# Substitutions in a nanobody directed at a bacterial glyoxalase-family protein

The nanobody covers a largely nonpolar stretch of β-strands and adjoining loops, with charged residues at its margins, on a bacterial glyoxalase/fosfomycin resistance/dioxygenase domain-containing protein. All structures and binding effects described here, however plausible, are computed and have not been measured.

Target sequence: MIKKLTPVLVVEAIESILPLWDALGFQRTAEVPHGDRLGFVILQSGAAELMYQTFDSVRADEPRVGQTFGRAGLFIEVDDLEMIAKRVPKGIEVVVERRKTFYGATEMILRDAAGNTVVLAEMEK

Starting nanobody: QVQLQESGGGLVQAGGSLRLSCAASGSNFIFRIMGWYRQAPGKQRELVAVIFDEHTHYADSVKGRFTISRDNAKNTVYLQMDSLRPEDTAVYYCNAYLHPMYPREYWGQGTQVTVSS

Backbone model:
């Protein structure tokens, strides 16, 4: 089933959202600058994890398959991709049916109607 | 500035073992993905092994002979190479990514492994 979900939320400025997550007790476990400000951050509290990236940082990334055009990207680790894939509703855009990644995942990449990217990743055993 | 520094390469006889290390410095975070590639003279660089959090993945040519591991406290990845063969001769490069959703990669300078027959 679903083993882990990690969202990437795309925002205009990361510094403006940090006070909320600091107050909720999240730690900034990674910070990557982009220009004079943060471009990417990972926030963690126990098993809870989420990420933010600025629009400017996303635009500066190398173009890639599954690049999000909406406000979110989701990295979802699953136990059985074939079983999950059968449940994907008709009409959802399938960006990548299947690919094998260098880090040992088989992935399906979807795009929702709002332009957000959903990566379903089954790690090899 | 982020730097990846490989060590542990050298000359070894076929059937022997080597352990490679790659230490990351200059970052205030631990790389979630670290791995090893190799390039023999006249060939394309190829994946050897990668570790993403607790998950490991190996090229078919090295399965059962090579083991990747990491020490997060030292931000260091290791490659234990056993049962070495002359065809394992190559420059071995360390590679790192922060996360699958953040596609910036970092490379080391490489360490030579030579396996004599």
């Amino acid at each position: 089933m679903i083993k882990k979900l990690t969202p990437v939320l795309v925002v205009e400025a990361i510094e403006s959202i940090l006070p909320l997550w600091d107050a909720l007790g999240f730690q900034r476990t990674a910070e990557v600058p982009h220009g004079d400000r943060l471009g990417f951050v990972i926030l963690q509290s126990g098993a809870a994890e989420l990420m933010y990236q600025t629009f400017d940082s996303v635009r500066a990334d190398e173009p890639r398959v599954g690049q999000t055009f909406g406000r979110a990207g989701l990295f979802i680790e699953v136990d059985d991709l074939e079983m999950i894939a059968k449940r994907v509703p008709k009409g959802i855009e399938v960006v990548v049916e299947r690919r094998k990644t260098f880090y040992g995942a088989t992935e399906m990449i979807l795009r929702d109607a709002a332009g957000n990217t959903v990566v379903l990743a089954e790690m090899e055993k | 500035q982020v730097q990846l520094q490989e060590s542990g390469g050298g000359l070894v006889q076929a059937g022997g073992s080597l352990r490679l290390s790659c230490a990351a410095s200059g970052s205030n975070f631990i790389f979630r993905i670290m791995g090893w590639y190799r390039q023999a003279p006249g060939k394309q660089r190829e994946l050897v092994a990668v570790i993403f959090d607790e998950h490991t993945h190996y090229a078919d040519s090295v399965k059962g002979r090579f083991t990747i591991s990491r020490d997060n406290a030292k931000n260091t990845v290791y490659l234990q190479m056993d049962s070495l063969r002359p065809e394992d001769t190559a420059v071995y490069y360390c590679n790192a990514y922060l996360h699958p959703m953040y596609p910036r990669e970092y490379w080391g300078q490489g360490t030579q492994v030579t396996v004599s027959s």

Residues are numbered sequentially along each chain, not by an antibody convention. Every substitution is in the nanobody, and each mutant is compared with the parent, the best design up to that point.

## 1. Ile33 to Thr and Tyr97 to Gln

If Ile33 is changed to Thr and Tyr97 to Gln, binding is predicted to be poorer. In CDR1, Ile33 lies against the target's loop residues Phe102 and Tyr103, whereas Thr reaches only Phe102. In CDR3, Gln97 keeps the tyrosine's contact with target Phe102. A polar threonine may suit this aromatic patch less well, but the two effects cannot be separated.

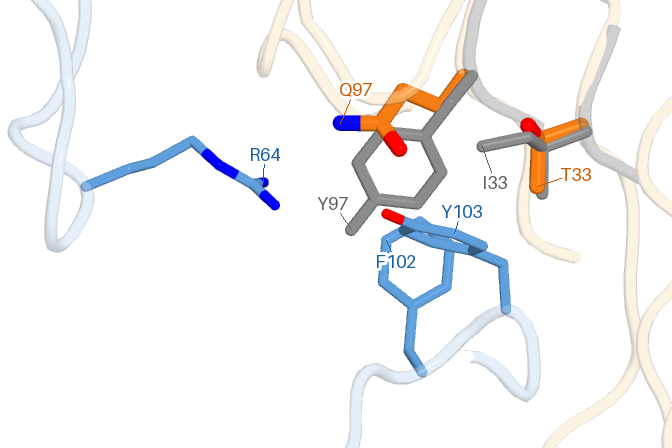
Ile33 to Thr and Tyr97 to Gln near target Arg64, Phe102 and Tyr103, with old side chains gray, new ones orange and target residues blue. Here and below, any dashes link polar atoms that lie close in one sampled model; the description keeps to bonds found in a majority of the models.

## 2. Ile33 to Val

Once Ile33 to Val is introduced, the nanobody is expected to bind about as tightly as the parent. Valine still meets target Phe102 and Tyr103, although a few contacts elsewhere drop out. A smaller branched hydrocarbon appears sufficient, but with no gain the parent keeps Ile33.

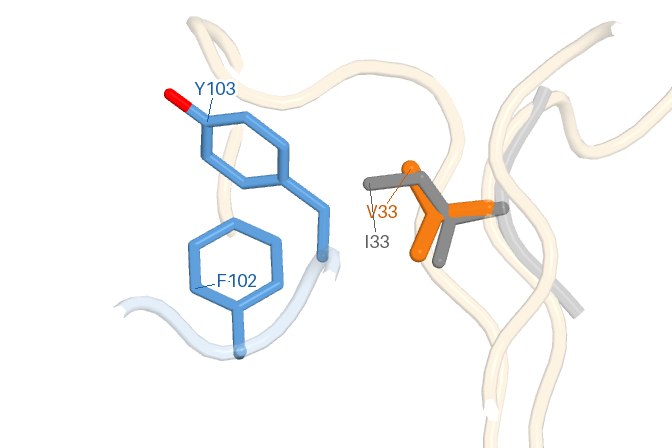
Ile33 to Val beside target Phe102 and Tyr103.

## 3. Asn95 to Met

Our model suggests that Asn95 to Met enhances recognition of the target. Asn95, at the base of CDR3, has no stable contact, while methionine reaches target Phe102. Its long, flexible, nonpolar side chain probably covers more of that ring. This mutant becomes the parent.

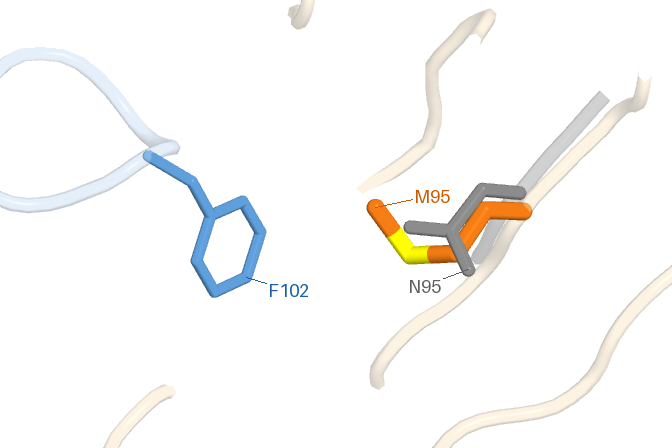
Asn95 to Met beside target Phe102.

## 4. Phe52 to Tyr and Tyr97 to Trp

With Phe52 changed to Tyr and Tyr97 to Trp, predicted binding is much poorer. Phe52 in CDR2 sits against target Phe75, Tyr103 and Met123, and tyrosine loses Phe75. Trp97 touches target Tyr103 as well as Phe102. A hydroxyl in a nonpolar site or an oversized indole could be responsible, and neither is tested alone.

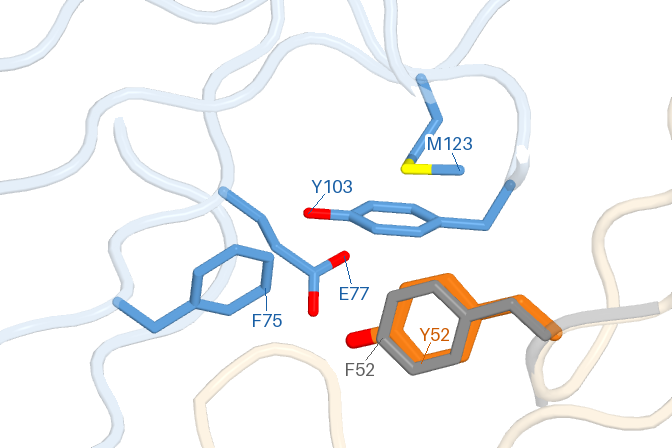
Phe52 to Tyr among target Phe75, Glu77, Tyr103 and Met123.

## 5. Phe29 to Tyr

Once Phe29 to Tyr is introduced, the nanobody becomes a weaker binder in the prediction. This CDR1 ring rests on a target strand at Ala30, Glu31 and Val32, and tyrosine retains Ala30 and Val32 but not Glu31. The ring may sit less favorably in this parent, though so small a change explains little.

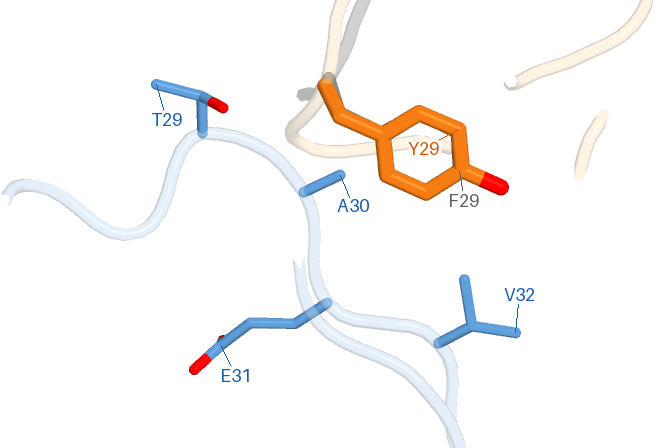
Phe29 to Tyr along target Thr29, Ala30, Glu31 and Val32.

## 6. His55 to Arg

Our model suggests that His55 to Arg hinders recognition. His55 in CDR2 hydrogen-bonds to target Glu77 and touches Met123. Arginine keeps Met123 and forms a salt bridge with Glu77, while binder His57 loses contact with target Tyr103. The ion pair may not repay the cost of desolvating and ordering a long, charged side chain.

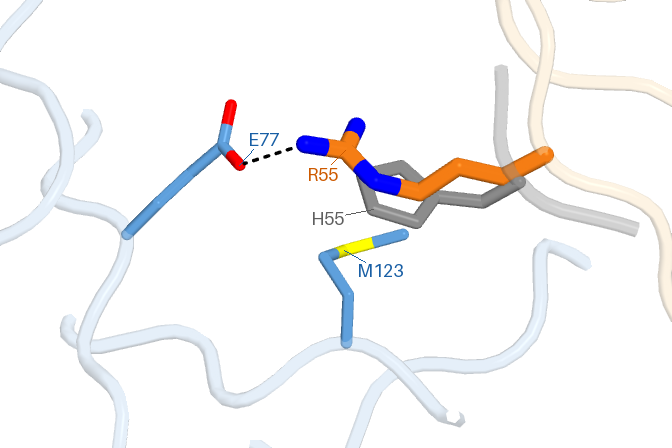
His55 to Arg near target Glu77 and Met123.

## 7. Phe52 to Arg

If Phe52 is changed to Arg, binding is expected to be far poorer. The mutant yields no reliable bound structure, so its contacts cannot be described. A charge is presumably hard to accommodate where phenylalanine meets target Phe75, Tyr103 and Met123.

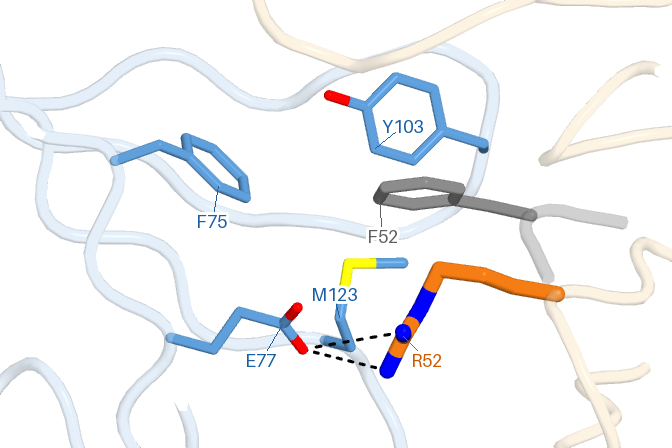
Phe52 to Arg with target Phe75, Glu77, Tyr103 and Met123.

## 8. Met95 to Asn and Tyr97 to Arg

Once Met95 to Asn and Tyr97 to Arg are introduced, predicted binding weakens. The return to Asn95 removes a contact with target Phe102, although Arg97 still touches that ring. Binder Ile33 also loses target Tyr103. Undoing the favorable methionine could account for the decline, leaving the effect of arginine unresolved.

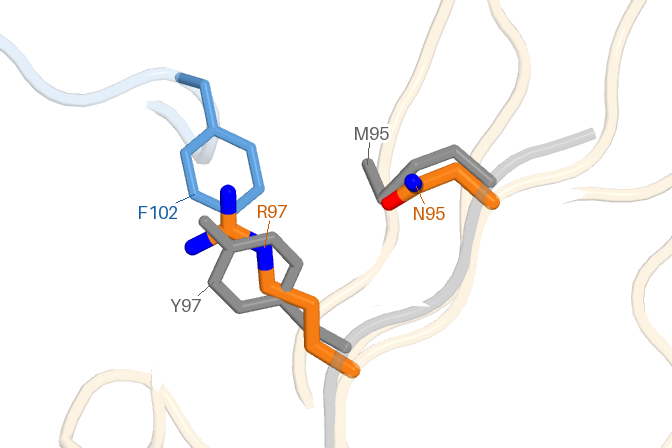
Met95 to Asn and Tyr97 to Arg beside target Phe102.

## 9. Leu98 to Pro and Pro103 to Thr

Our model suggests that Leu98 to Pro together with Pro103 to Thr impairs recognition. In CDR3, Leu98 contacts target Ala30, Phe40 and Ile42, whereas Pro98 meets Val32 and Phe40. Pro103 rests on target Asp61 and Arg64, but Thr103 only grazes Asp61. Adding one proline and removing another may reshape the loop, and either substitution could carry the cost.

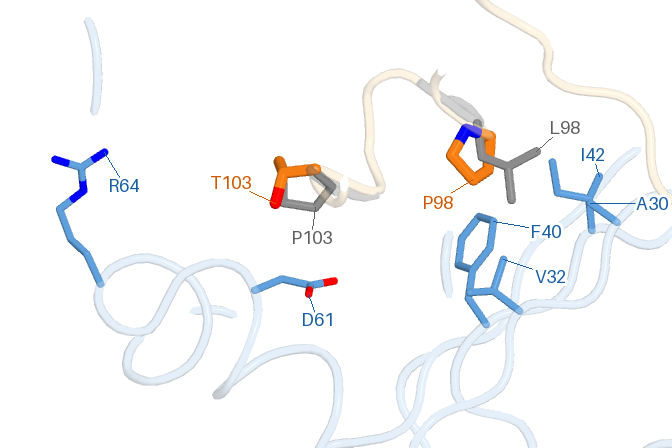
Leu98 to Pro and Pro103 to Thr with target Ala30, Val32, Phe40, Ile42, Asp61 and Arg64.

## 10. Met101 to Ser

If Met101 is changed to Ser, predicted binding is comparable. This CDR3 methionine lies against target Val8, Met51, Gly73 and Phe75, a surface that serine merely brushes. The contacts do not explain why losing so much nonpolar packing has so little effect. The parent retains Met101.

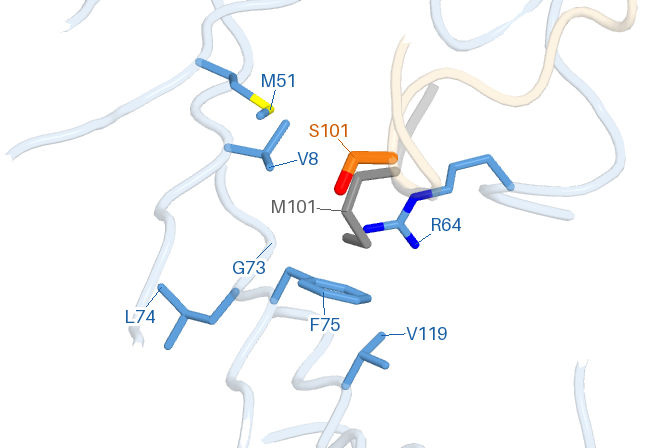
Met101 to Ser among target Val8, Met51, Gly73 and Phe75.

## 11. Arg104 to Tyr

Once Arg104 to Tyr is introduced, the modelled nanobody is neither a tighter nor a weaker binder. Arg104 in CDR3 hydrogen-bonds to the backbone and side chain of target Ser57 and pairs with Asp61, while tyrosine makes no lasting contact. These polar interactions may offer little advantage over contact with water. Arg104 stays.

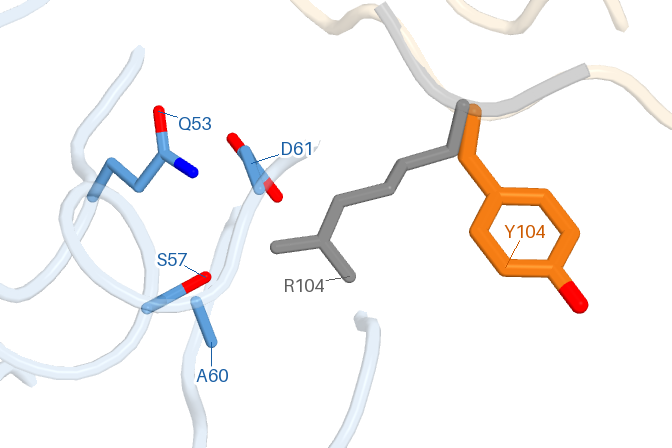
Arg104 to Tyr near target Gln53, Ser57, Ala60 and Asp61.

## 12. Leu98 to Ser

Our model suggests that Leu98 to Ser severely hinders recognition. Serine keeps none of the leucine's contacts with target Ala30, Phe40 and Ile42, and binder Met101, Pro103 and Arg104 also lose interactions. Leucine therefore seems both to cover a hydrophobic patch and to help seat the rest of CDR3.

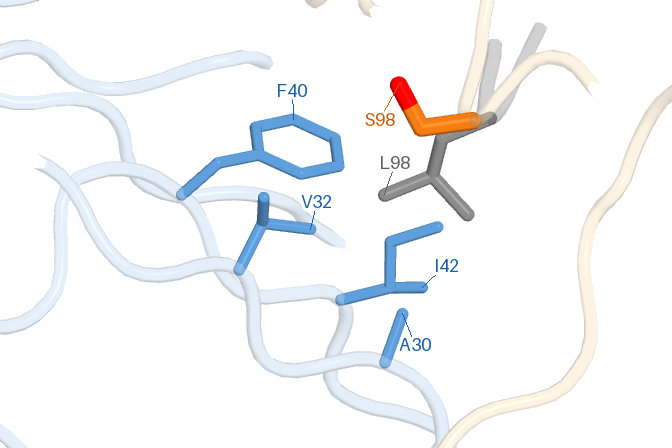
Leu98 to Ser facing target Ala30, Val32, Phe40 and Ile42.

## 13. Phe29 to Trp and Phe52 to Leu

With Phe29 changed to Trp and Phe52 to Leu, binding is expected to be poorer. Trp29 preserves the contacts with target Ala30, Glu31 and Val32. Leu52 keeps target Tyr103 and Met123 but, like Tyr52, misses Phe75. That recurring loss suggests a role for the phenylalanine ring, although the tryptophan may also contribute to the decline.

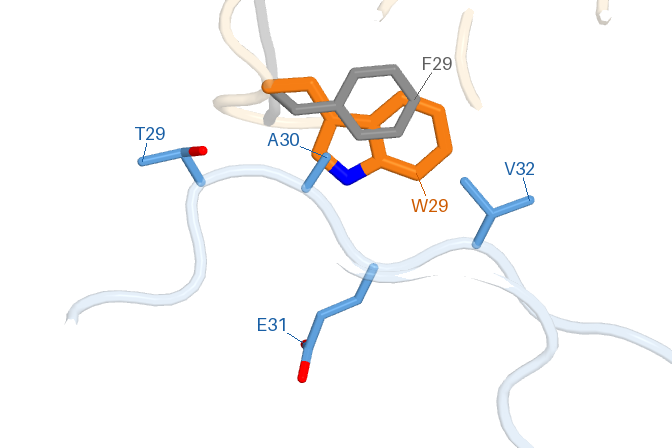
Phe29 to Trp along target Thr29, Ala30, Glu31 and Val32.

## 14. Tyr97 to Asp

Once Tyr97 to Asp is introduced, the nanobody is predicted to bind more tightly. Aspartate touches target Phe102, as tyrosine does. Nearby, binder Met101 trades target Met51 for Val119, and Leu98 loses target Ala30 and Ile42. These shifts do not clearly explain the gain, but position 97 evidently needs no aromatic ring. This mutant, carrying Met95 and Asp97, becomes the parent.

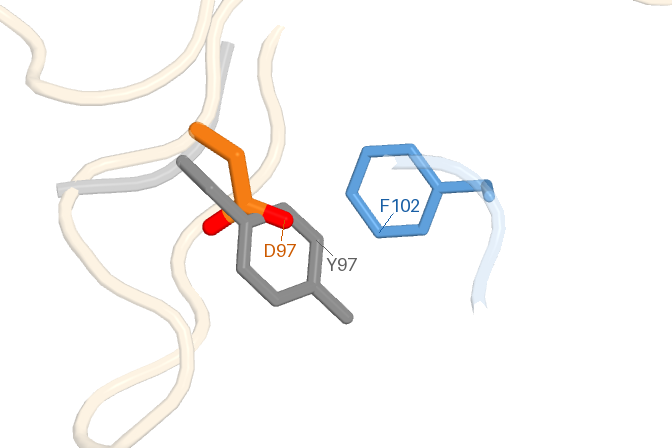
Tyr97 to Asp beside target Phe102.

## 15. Leu98 to Val

Our model suggests that Leu98 to Val weakens recognition. In this parent Leu98 contacts only target Phe40, while valine touches both Phe40 and Val32. Reaching another residue need not mean a better fit, and the shorter, β-branched side chain may fill the site less well.

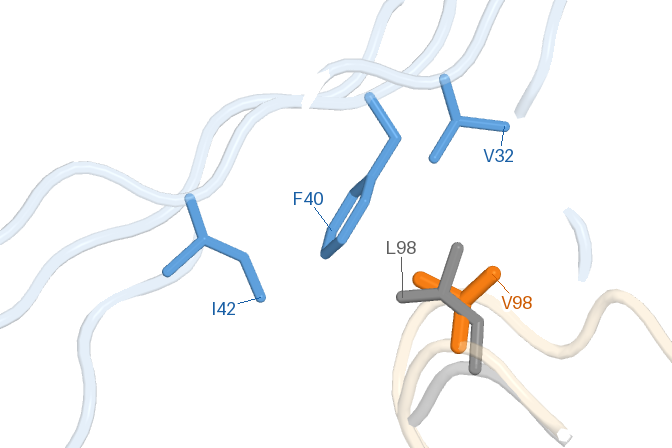
Leu98 to Val facing target Val32, Phe40 and Ile42.

## 16. Leu98 to Arg

If Leu98 is changed to Arg, predicted binding is much poorer. Arginine touches target Val32 in place of Phe40, and binder Arg104 loses its salt bridge with target Asp61. As with serine, a polar side chain gives up Phe40, which supports a need for hydrophobic packing here.

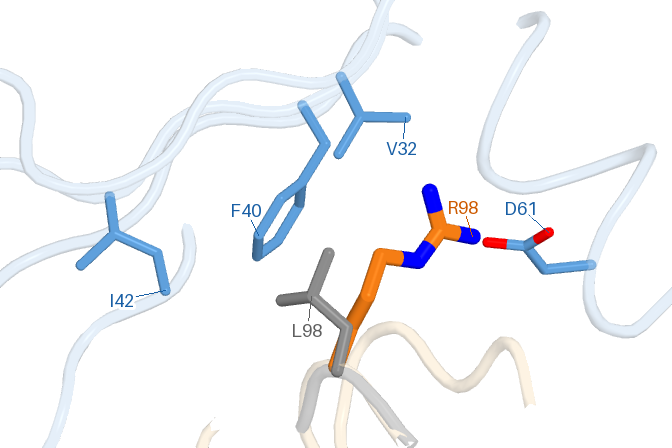
Leu98 to Arg with target Val32, Phe40, Ile42 and Asp61.

## 17. Arg32 to Tyr

Once Arg32 to Tyr is introduced, the nanobody is expected to be a far weaker binder. Arg32 in CDR1 forms a salt bridge with target Glu49, despite lying near the positive Lys4. Tyrosine hydrogen-bonds to Glu49 and touches target Ile42, while binder Asp97 loses target Phe102. A neutral hydrogen bond apparently cannot replace this ion pair, even with the repulsion removed.

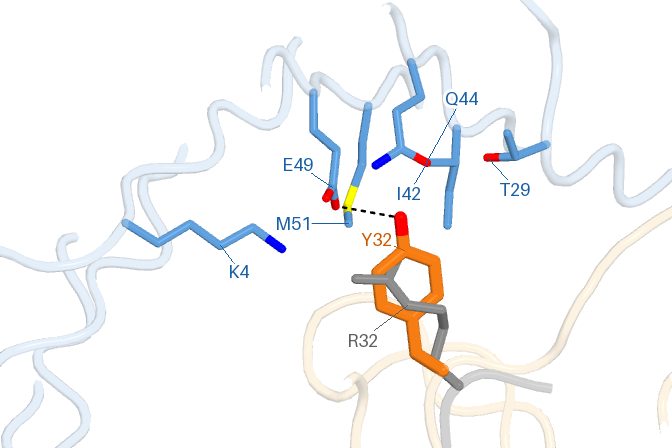
Arg32 to Tyr near target Lys4, Ile42, Glu49 and Met51.

## 18. Asn28 to Ser and Phe29 to Tyr

Our model suggests that Asn28 to Ser together with Phe29 to Tyr enhances recognition. In CDR1, Asn28 only grazes target Glu31, and serine has no stable contact. Phe29 in this parent reaches only target Ala30, whereas tyrosine adds Val32. Because Tyr29 is unfavorable in mutant 5, the gain may reflect Ser28, the Asp97 background or a combination. Both substitutions are kept.

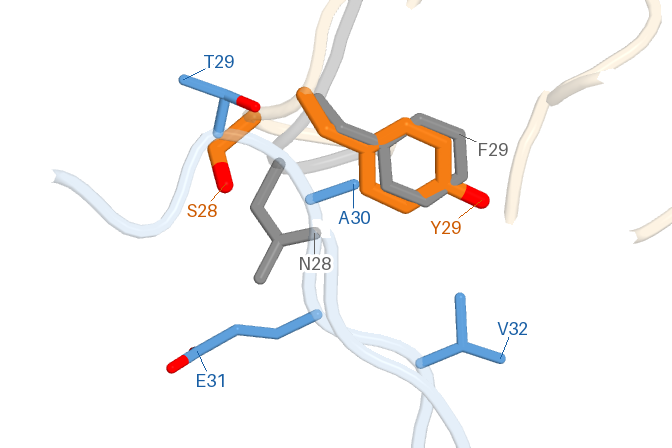
Asn28 to Ser and Phe29 to Tyr along target Thr29, Ala30, Glu31 and Val32.

## The final design and what the target favors

Mutant 18 is the best design overall, combining Asn28 to Ser, Phe29 to Tyr, Asn95 to Met and Tyr97 to Asp. It is predicted to bind far better than the starting nanobody, and its interface is modelled with confidence.

Final nanobody: QVQLQESGGGLVQAGGSLRLSCAASGSSYIFRIMGWYRQAPGKQRELVAVIFDEHTHYADSVKGRFTISRDNAKNTVYLQMDSLRPEDTAVYYCMADLHPMYPREYWGQGTQVTVSS

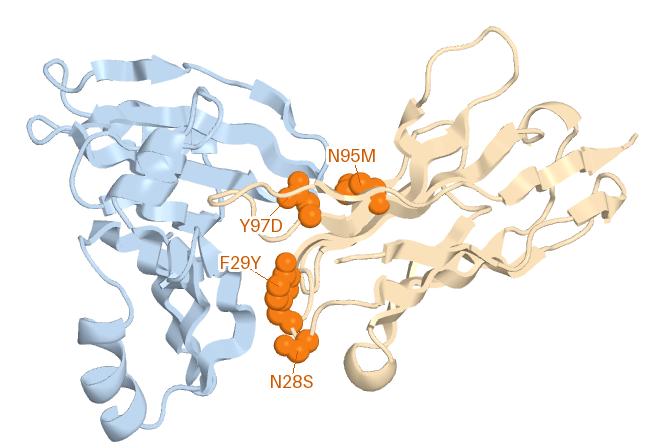
The final complex, with the target pale blue, the nanobody pale orange and side chains that differ from the start as orange spheres.

The predictions favor an interface carried by binder Leu98 on target Phe40, binder Phe52 against target Phe75, Tyr103 and Met123, and binder Arg32 paired with target Glu49. Around target Phe102, they favor methionine at binder position 95, aspartate over tyrosine at 97, and isoleucine or valine at 33. Histidine is preferred to arginine at 55, facing target Glu77. Tyr29 is favored only in the design that also carries Ser28 and Asp97, while positions 101 and 104 each tolerate a very different side chain despite their contacts.

The changes the predictions most clearly disfavor are a polar or charged residue at binder position 98, a positive charge at 52, and a neutral aromatic in place of Arg32. Even the conservative valine at 98 is predicted to cost affinity, so this target appears to require the right shape as well as nonpolar character.